The target is an EexN family lipoprotein. The site is a mostly helical stretch near its C terminus, running from charged and polar residues into a cluster of phenylalanines. The binder is an antibody Fv.

Target sequence: MKKILILVVLFLTGCDNNKTVSYWSEHPEERTDYLKKCRNGDVDRSSQNCENARISQSREKTSESFKFFENAFKN

Starting design: VH: EVQLQESGTELVKPGASVKISCKASGYTFTDYYMHWVKQRPEQGLEWIGYINPKTGLTKYNEKFKVKATLTADQSSSTAYMQLNSLTSEDSAVYFCKRVHPISPEGDYWGQGTTLTVSS VL: DIELTQSPSSLSASLGGKVTITCKASQDIDGLLGWYQHKPGKGPRLLIHYSELRAPGIPSRFRGSGSGRDYSFSISNLEGGDIATYYCLQWYYGSTFGGGTKLEIK

The predicted pose of the binder on its target:
Amino acid sequence: MKKILILVVLFLTGCDNNKTVSYWSEHPEERTDYLKKCRNGDVDRSSQNCENARISQSREKTSESFKFFENAFKN
Amino acid sequence: EVQLQESGTELVKPGASVKISCKASGYTFTDYYMHWVKQRPEQGLEWIGYINPKTGLTKYNEKFKVKATLTADQSSSTAYMQLNSLTSEDSAVYFCKRVHPISPEGDYWGQGTTLTVSS
Amino acid sequence: DIELTQSPSSLSASLGGKVTITCKASQDIDGLLGWYQHKPGKGPRLLIHYSELRAPGIPSRFRGSGSGRDYSFSISNLEGGDIATYYCLQWYYGSTFGGGTKLEIK
């Protein structure tokens, strides 16, 4: 009984919560905190979560780089 | 399939002007910036500038601000670069390059246009 | 304009070896830097974007890193197909290429 309960708990706590690039884009503060864990090695830096968070940040910063010229576009 | 078809090889005399074309197909022309890049064997790659085909807004490398004029024609899905007051320093291969406004990994390059400035 | 100082200007290495190329920006560019491979007769190919992200289809032996002003690019397990000129490019403000690194493989 105790051995079975321990294995069940480990499987439930080990379930991966893969988040999409869109999720990270909609949650920038959570993304910033998570990317610190990726850099520090607190999570696997090669994981899909870390990759998707980096892609999200890359796209936000690239968009900001171009927006200075697009302000005149909106007028 | 995405294609950027540049105009053919140009042989021109010093002091003249040339207009290089880049015809886009296989995507929505106005959704991407068009960049221009100069390549010389000894000097490598140099960024000239870009145009937003939707708005006509341009940004130039300061080195090329007087030399180059970038335009785009939405109806023909064609970007243009005019180079003025040609000298031997302008002899190069010129690439057009499609760039996504937020996804830098989404670029695509034309085949290049060879310009030779000779008397 | 932002300057990119790329080093070295040329390299020679053996098959199966590893090379490292550096790129130093004249100011902080916030990781908005990529690495391109250019072979004669072809358009340049994007290998790395956002300093460390591999472009689609690029094998893991191509690696980028860095932040602020200081960026690195490496190729491990060198193959004959890696003979090319490599460039860094920034898009933080306008755009700028580094001076390039010609790679030869013995």

Binder residues carry H: or L: for the heavy or light chain, and unprefixed residues belong to the target. Numbering is sequential along each chain. All structures and effects described here come from computation, and none has been measured.

## Mutant 1

H:S103G removes a hydroxyl in CDR-H3 that hydrogen-bonds to Arg59, and L:L32Y puts a phenol ring in place of a CDR-L1 leucine lying against Lys61.

The pair is predicted to weaken binding, so the starting design stays. The mutant cannot be placed reliably on the target. Losing the hydrogen bond or crowding Lys61 could each be responsible.

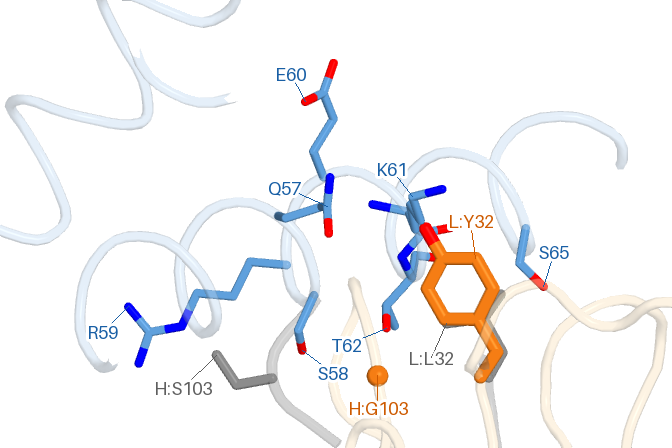
L:L32Y and H:S103G near Arg59 and Lys61, overlaid on the earlier pose, with old side chains gray, new ones orange and target residues blue. The close-ups each come from a single predicted structure, whose polar contacts are dashed; the text counts only contacts that most of the models share.

## Mutant 2

H:P101N replaces a CDR-H3 proline that only grazes Thr62, Ser63 and Phe66. L:Y50L replaces a CDR-L2 tyrosine that hydrogen-bonds to Gln57 and rests on Gln57, Ser58 and Lys61.

Predicted affinity is lower, and no dependable binding mode emerges. Leucine offers neither the flat ring nor the hydroxyl, and removing the proline may also loosen CDR-H3.

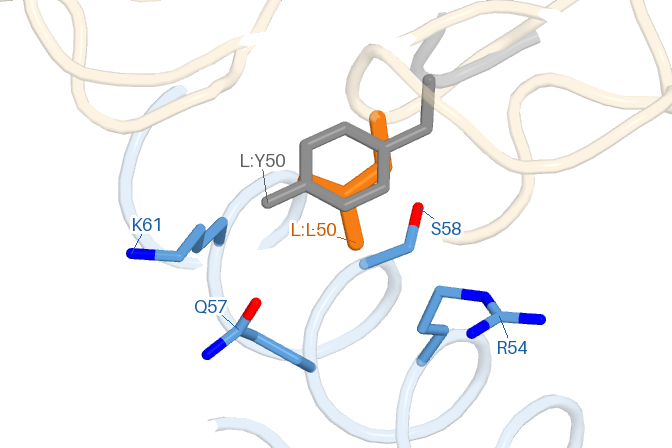
L:Y50L beside Arg54, Gln57, Ser58 and Lys61.

## Mutant 3

L:Y50R makes the tyrosine over Gln57, Ser58 and Lys61 a flexible cation, while L:L53F enlarges a leucine that contacts Arg54 and Ile55.

The modelled interface deteriorates, leaving the new contacts uncertain. An arginine may be repelled by Arg54 and Lys61, and phenylalanine may fit the leucine's space poorly.

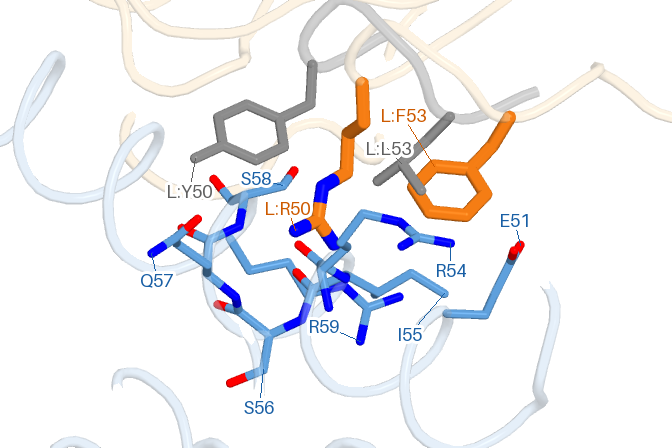
L:Y50R and L:L53F overlaid on the earlier pose, near Arg54, Ile55 and Gln57.

## Mutant 4

L:Y50F keeps the ring but drops the hydroxyl of the tyrosine bonded to Gln57. It comes with L:L53F, again at the leucine touching Arg54 and Ile55.

These swaps are expected to hurt, and the complex is poorly defined. The hydroxyl may matter, but L:L53F is shared with mutant 3 and could account for both results.

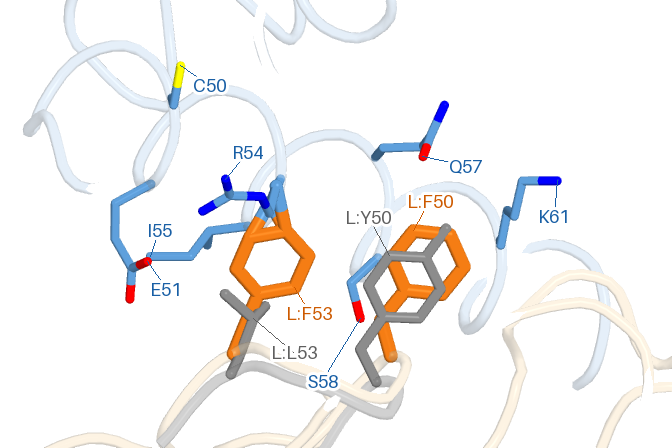
L:Y50F and L:L53F with Arg54, Ile55, Gln57 and Lys61.

## Mutant 5

H:L57I shifts the branch point of a CDR-H2 leucine touching Phe69 and Phe73. L:W91S shrinks a CDR-L3 tryptophan that covers Thr62, hydrogen-bonds to it and makes a backbone hydrogen bond to Ser65.

The combination is predicted to be deleterious, though with some doubt. Its position on the target is unresolved. Serine would plausibly leave a gap where the large ring meets Thr62.

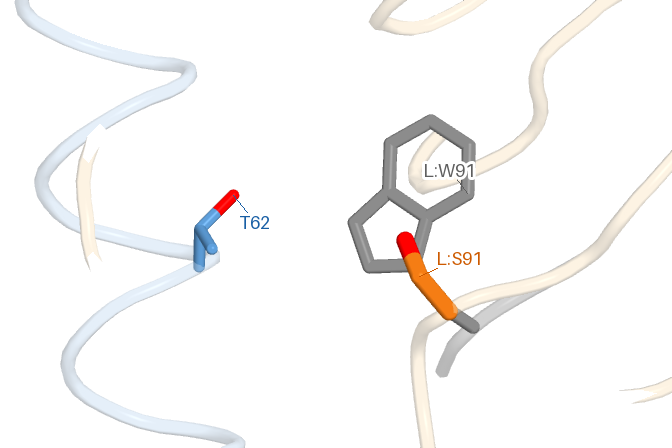
L:W91S next to Thr62.

## Mutant 6

H:T55N alters a CDR-H2 threonine with no consistent target contact. L:Y92H alters a CDR-L3 tyrosine that holds Ser65 through a backbone hydrogen bond.

Together they are predicted to strengthen binding, and this becomes the best design so far, with both swaps carried forward. L:His92 keeps the bond to Ser65, H:Asn55 brushes Glu70, and L:Tyr50 gains a hydrogen bond to Lys61. The Fv may sit a little better on the helix, but these small changes do not reveal which swap helps.

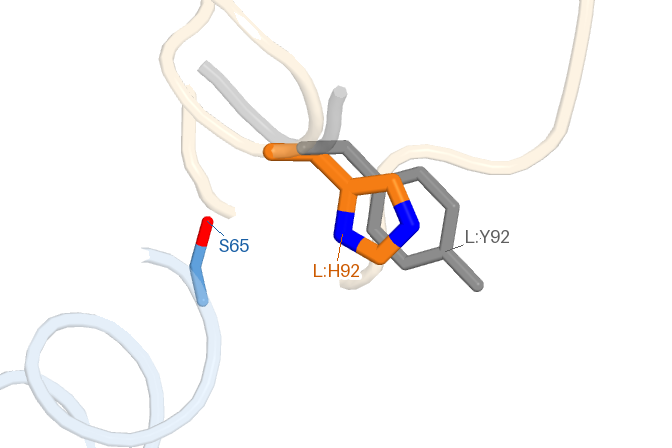
L:Y92H next to Ser65.

## Mutant 7

H:L57G removes the side chain that now leans on Glu70. L:D30S replaces a CDR-L1 aspartate that lies against Lys61 and forms a salt bridge with it.

Predicted affinity is much lower, with no trustworthy model of the complex. The likely cost is a packing contact at one end of the site, a charge pair at the other, or both.

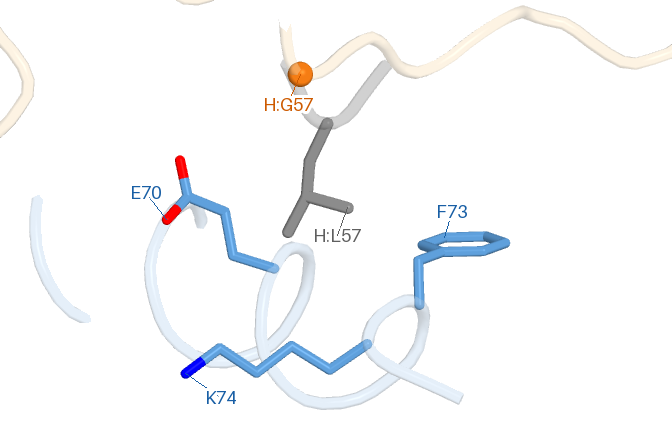
H:L57G overlaid on the earlier pose, near Glu70, Phe73 and Lys74.

## Mutant 8

H:P101H changes the proline at the edge of Thr62, Ser63 and Phe66. L:Y93N changes a CDR-L3 tyrosine in light contact with Ser65, Phe69 and Phe73.

The modelled interface deteriorates sharply, and the Fv finds no clear placement. Such faint contacts explain little. The proline may support the loop's shape, or a small polar asparagine may suit the nearby phenylalanines badly.

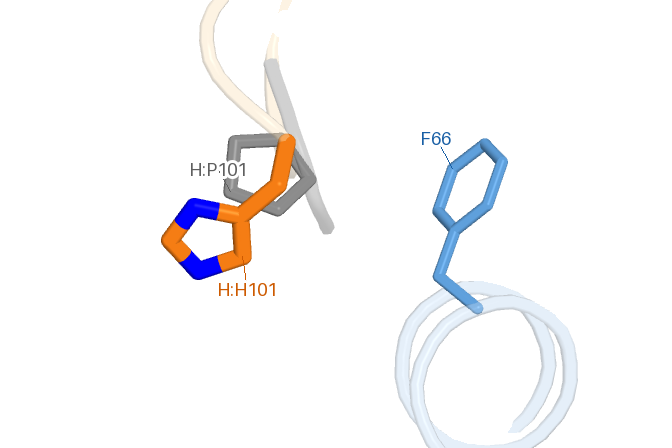
H:P101H overlaid on the earlier pose, beside Phe66.

## Mutant 9

H:Y50G deletes the heavy-chain ring that meets Phe66 and Phe69, and L:L32S shortens the leucine against Lys61.

This is expected to hurt badly. The new contacts cannot be read with confidence, but both swaps remove nonpolar surface, probably exposing the phenylalanines and the lysine's hydrocarbon stem.

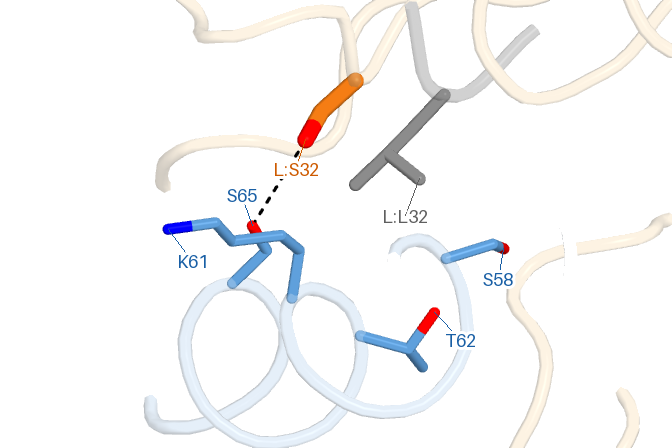
L:L32S among Ser58, Lys61, Thr62 and Ser65.

## Mutant 10

L:D30Q neutralizes the salt-bridge partner of Lys61. L:Y50D puts an acid in place of the tyrosine that spans Gln57, Ser58 and Lys61 and now hydrogen-bonds to both Gln57 and Lys61.

The mutant is predicted to weaken binding greatly, and its orientation is uncertain. Although the net charge is unchanged, a short aspartate probably cannot replace both the original salt bridge and the tyrosine's broad contact.

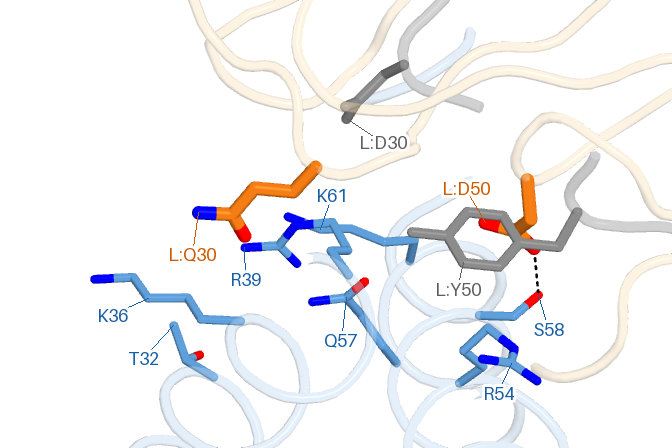
L:Y50D and L:D30Q with Arg54, Gln57, Ser58 and Lys61.

## Mutant 11

H:Y33N replaces a CDR-H1 tyrosine that touches Phe66 and Glu70 and hydrogen-bonds to the latter. L:Y50H gives a smaller ring to the position bonded to Gln57 and Lys61.

The pair is predicted to be strongly deleterious and yields no convincing complex. Both new residues can form hydrogen bonds, but they may lack tyrosine's reach and surface.

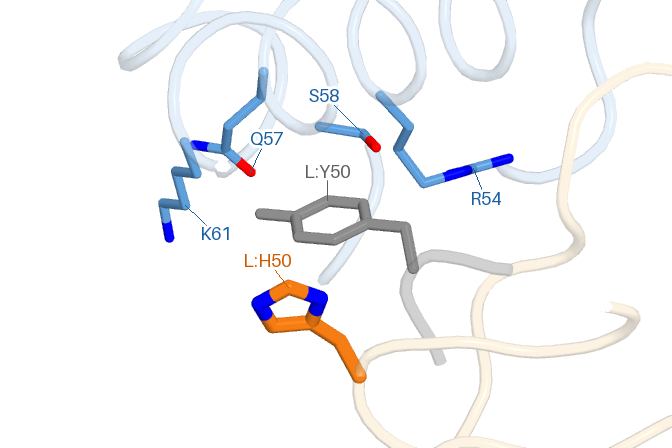
L:Y50H overlaid on the earlier pose, beside Arg54, Gln57, Ser58 and Lys61.

## Mutant 12

H:Y32F removes a hydroxyl in CDR-H1, and L:S95Y adds a ring in CDR-L3. Neither old residue touches the target consistently.

Predicted affinity is much higher, making this the best design so far, and both swaps are kept. L:Tyr95 settles against Phe66 and Phe69, while H:Phe32 still has no regular contact. Around them, framework H:Trp47 reaches Phe69, H:Lys59 hydrogen-bonds to the Phe69 backbone, and L:Tyr93 meets Phe68. Two hydrogen bonds disappear, from H:Asn52 to Glu70 and the backbone bond between L:Trp91 and Ser65.

Fuller burial of the phenylalanines probably outweighs those losses. That points to L:S95Y, although neither swap is tested alone.

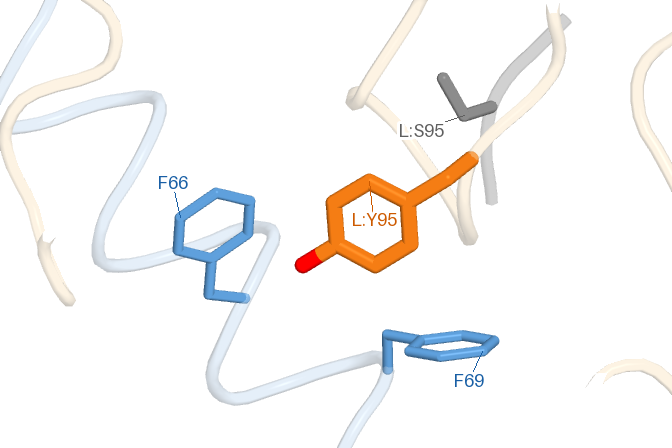
L:S95Y with Phe66 and Phe69.

## Mutant 13

L:Y50L again replaces the tyrosine bonded to Gln57 and Lys61, which now covers Arg54 as well as Ser58. L:G94D adds an acid at a glycine just touching Phe69.

The swaps are expected to hurt severely, and no firm binding geometry results. Leucine cannot make the tyrosine's hydrogen bonds, while aspartate may strain CDR-L3 or bring charge too near the phenylalanines.

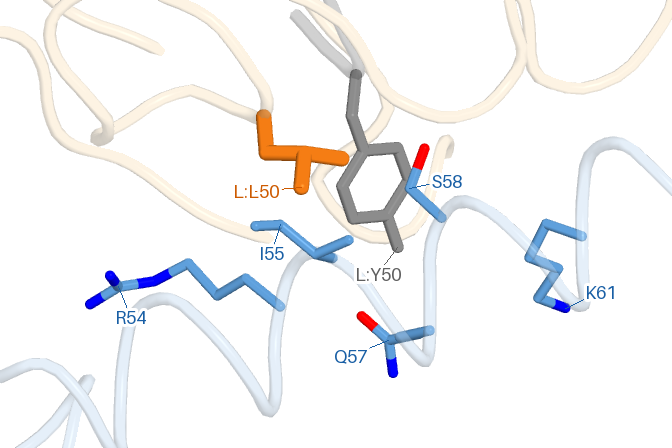
L:Y50L among Arg54, Ile55, Gln57, Ser58 and Lys61.

## Mutant 14

L:Y50W enlarges the ring lying across Arg54, Gln57, Ser58 and Lys61. L:Y93I replaces the tyrosine now nestled against Phe68, Phe69 and Ala72.

Predicted affinity falls steeply, and the contacts are left undetermined. Tryptophan is bulkier and lacks the hydroxyl, so it may not reproduce the bonds to Gln57 and Lys61. The β-branched isoleucine could also fit poorly.

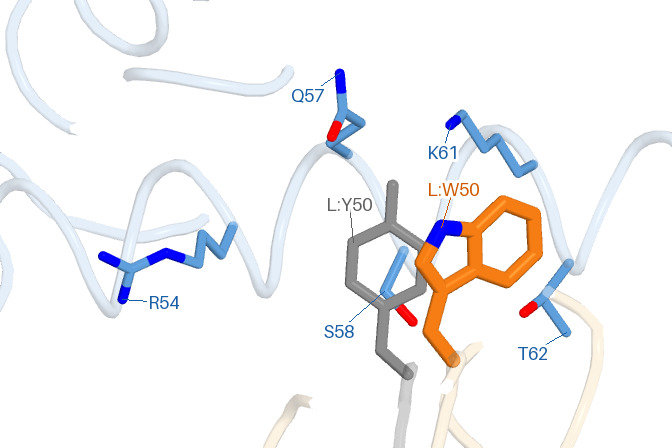
L:Y50W overlaid on the earlier pose, near Arg54, Gln57, Ser58 and Lys61.

## Mutant 15

L:W91Y changes the tryptophan that hydrogen-bonds to Thr62 and contacts both Thr62 and Phe66. L:Y93L changes the tyrosine on Phe68, Phe69 and Ala72.

The pair is predicted to be neutral and is not carried forward. L:Tyr91 still covers Thr62, without the hydrogen bond or the Phe66 contact, and L:Leu93 meets Phe68 and Phe73. Elsewhere H:Pro101 closes on Phe66, L:His92 gains a hydrogen bond to Ser65, and L:Tyr50 loses Arg54. Gains and losses appear to balance, suggesting some latitude at both positions when suitable bulk remains.

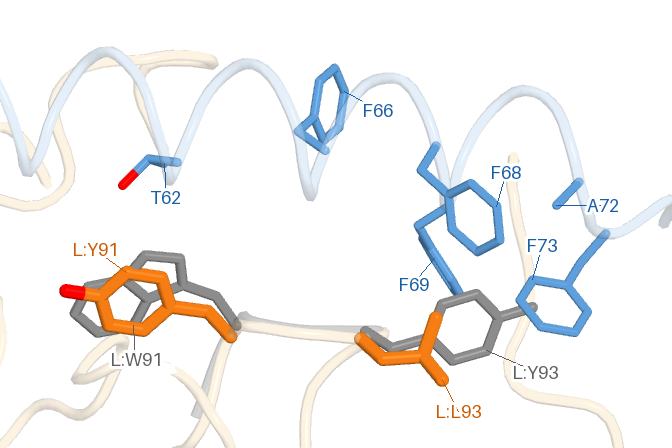
L:W91Y and L:Y93L with Thr62, Phe66, Phe68, Phe69 and Phe73.

## Mutant 16

H:E105I replaces the CDR-H3 glutamate salt-bridged to Arg59, and L:Y95H replaces the tyrosine against Phe66 and Phe69.

The modelled interface deteriorates markedly, to the point that the Fv has no settled position. Isoleucine cannot pair with the arginine's charge, and the smaller, more polar histidine probably covers the phenylalanines less well.

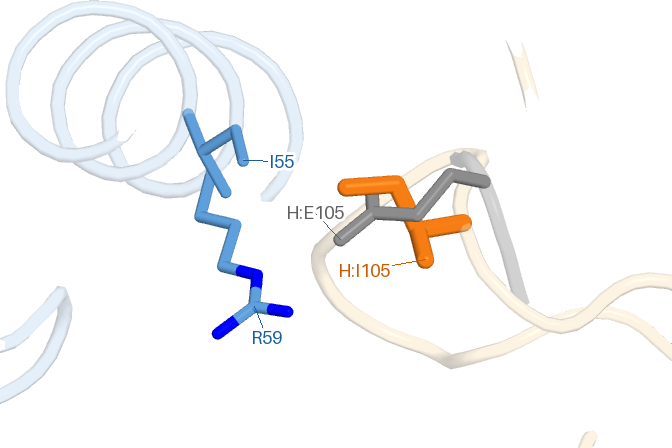
H:E105I overlaid on the earlier pose, beside Ile55 and Arg59.

## Mutant 17

H:I102L reshapes a CDR-H3 side chain resting on Ser63. L:H92L replaces the histidine that makes a backbone hydrogen bond to Ser65.

These swaps are predicted to weaken binding substantially, and the modelled arrangement is unreliable. The old contacts offer no clear explanation, since one swap is conservative and a backbone bond could survive the other. A change in loop shape is possible.

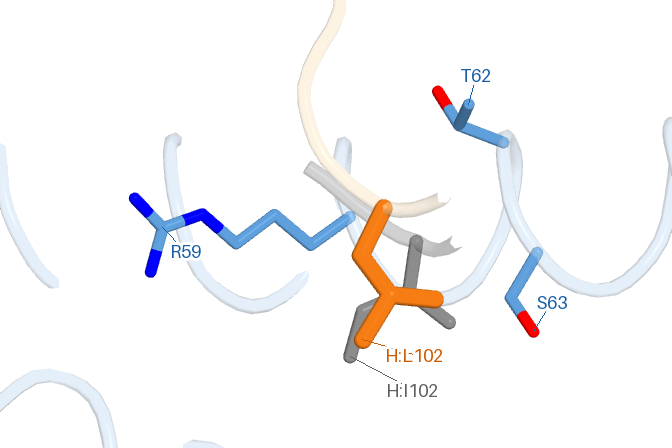
H:I102L near Arg59, Thr62 and Ser63.

## The design and its site

The best design overall is mutant 12, which carries H:Y32F, H:T55N, L:Y92H and L:S95Y. Its predicted affinity is much higher than that of the starting design, and its interface is modelled with moderate confidence.

Final design: VH: EVQLQESGTELVKPGASVKISCKASGYTFTDFYMHWVKQRPEQGLEWIGYINPKNGLTKYNEKFKVKATLTADQSSSTAYMQLNSLTSEDSAVYFCKRVHPISPEGDYWGQGTTLTVSS VL: DIELTQSPSSLSASLGGKVTITCKASQDIDGLLGWYQHKPGKGPRLLIHYSELRAPGIPSRFRGSGSGRDYSFSISNLEGGDIATYYCLQWHYGYTFGGGTKLEIK

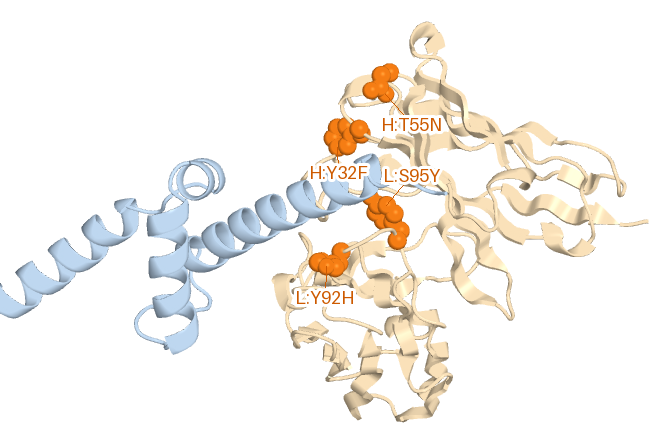
The whole final complex, with the target pale blue, the binder pale orange and side chains that differ from the start as orange spheres.

Every mutant combines two swaps, so preferences at single positions are inferences. At the phenylalanine cluster, the predictions favor broad aromatic cover: L:Tyr95 on Phe66 and Phe69, supported by H:Trp47, H:Tyr50 and H:Val99. Nearby, L:Tyr93 covers Phe68 and L:Trp91 covers Thr62, with leucine and tyrosine respectively tolerated when introduced together. H:Tyr33, H:Leu57 and H:Lys59 hold the region around Glu70, and L:His92 holds Ser65.

Along the polar stretch, they favor an acid opposite each basic residue: L:Asp30 for Lys61, H:Glu105 for Arg59 and L:Glu52 for Arg54, though the last is untested. Tyrosine suits L:50, where it supplies both a flat surface and hydrogen bonds to Gln57 and Lys61, and every mutant replacing it has lower predicted affinity. Leucines at L:32 and L:53 complete the packing, while H:Pro101, H:Ile102 and H:Ser103 appear best retained.

The predictions argue against cutting packing residues down to glycine or serine, removing the salt-bridge acids, and placing smaller polar or charged side chains against the phenylalanines.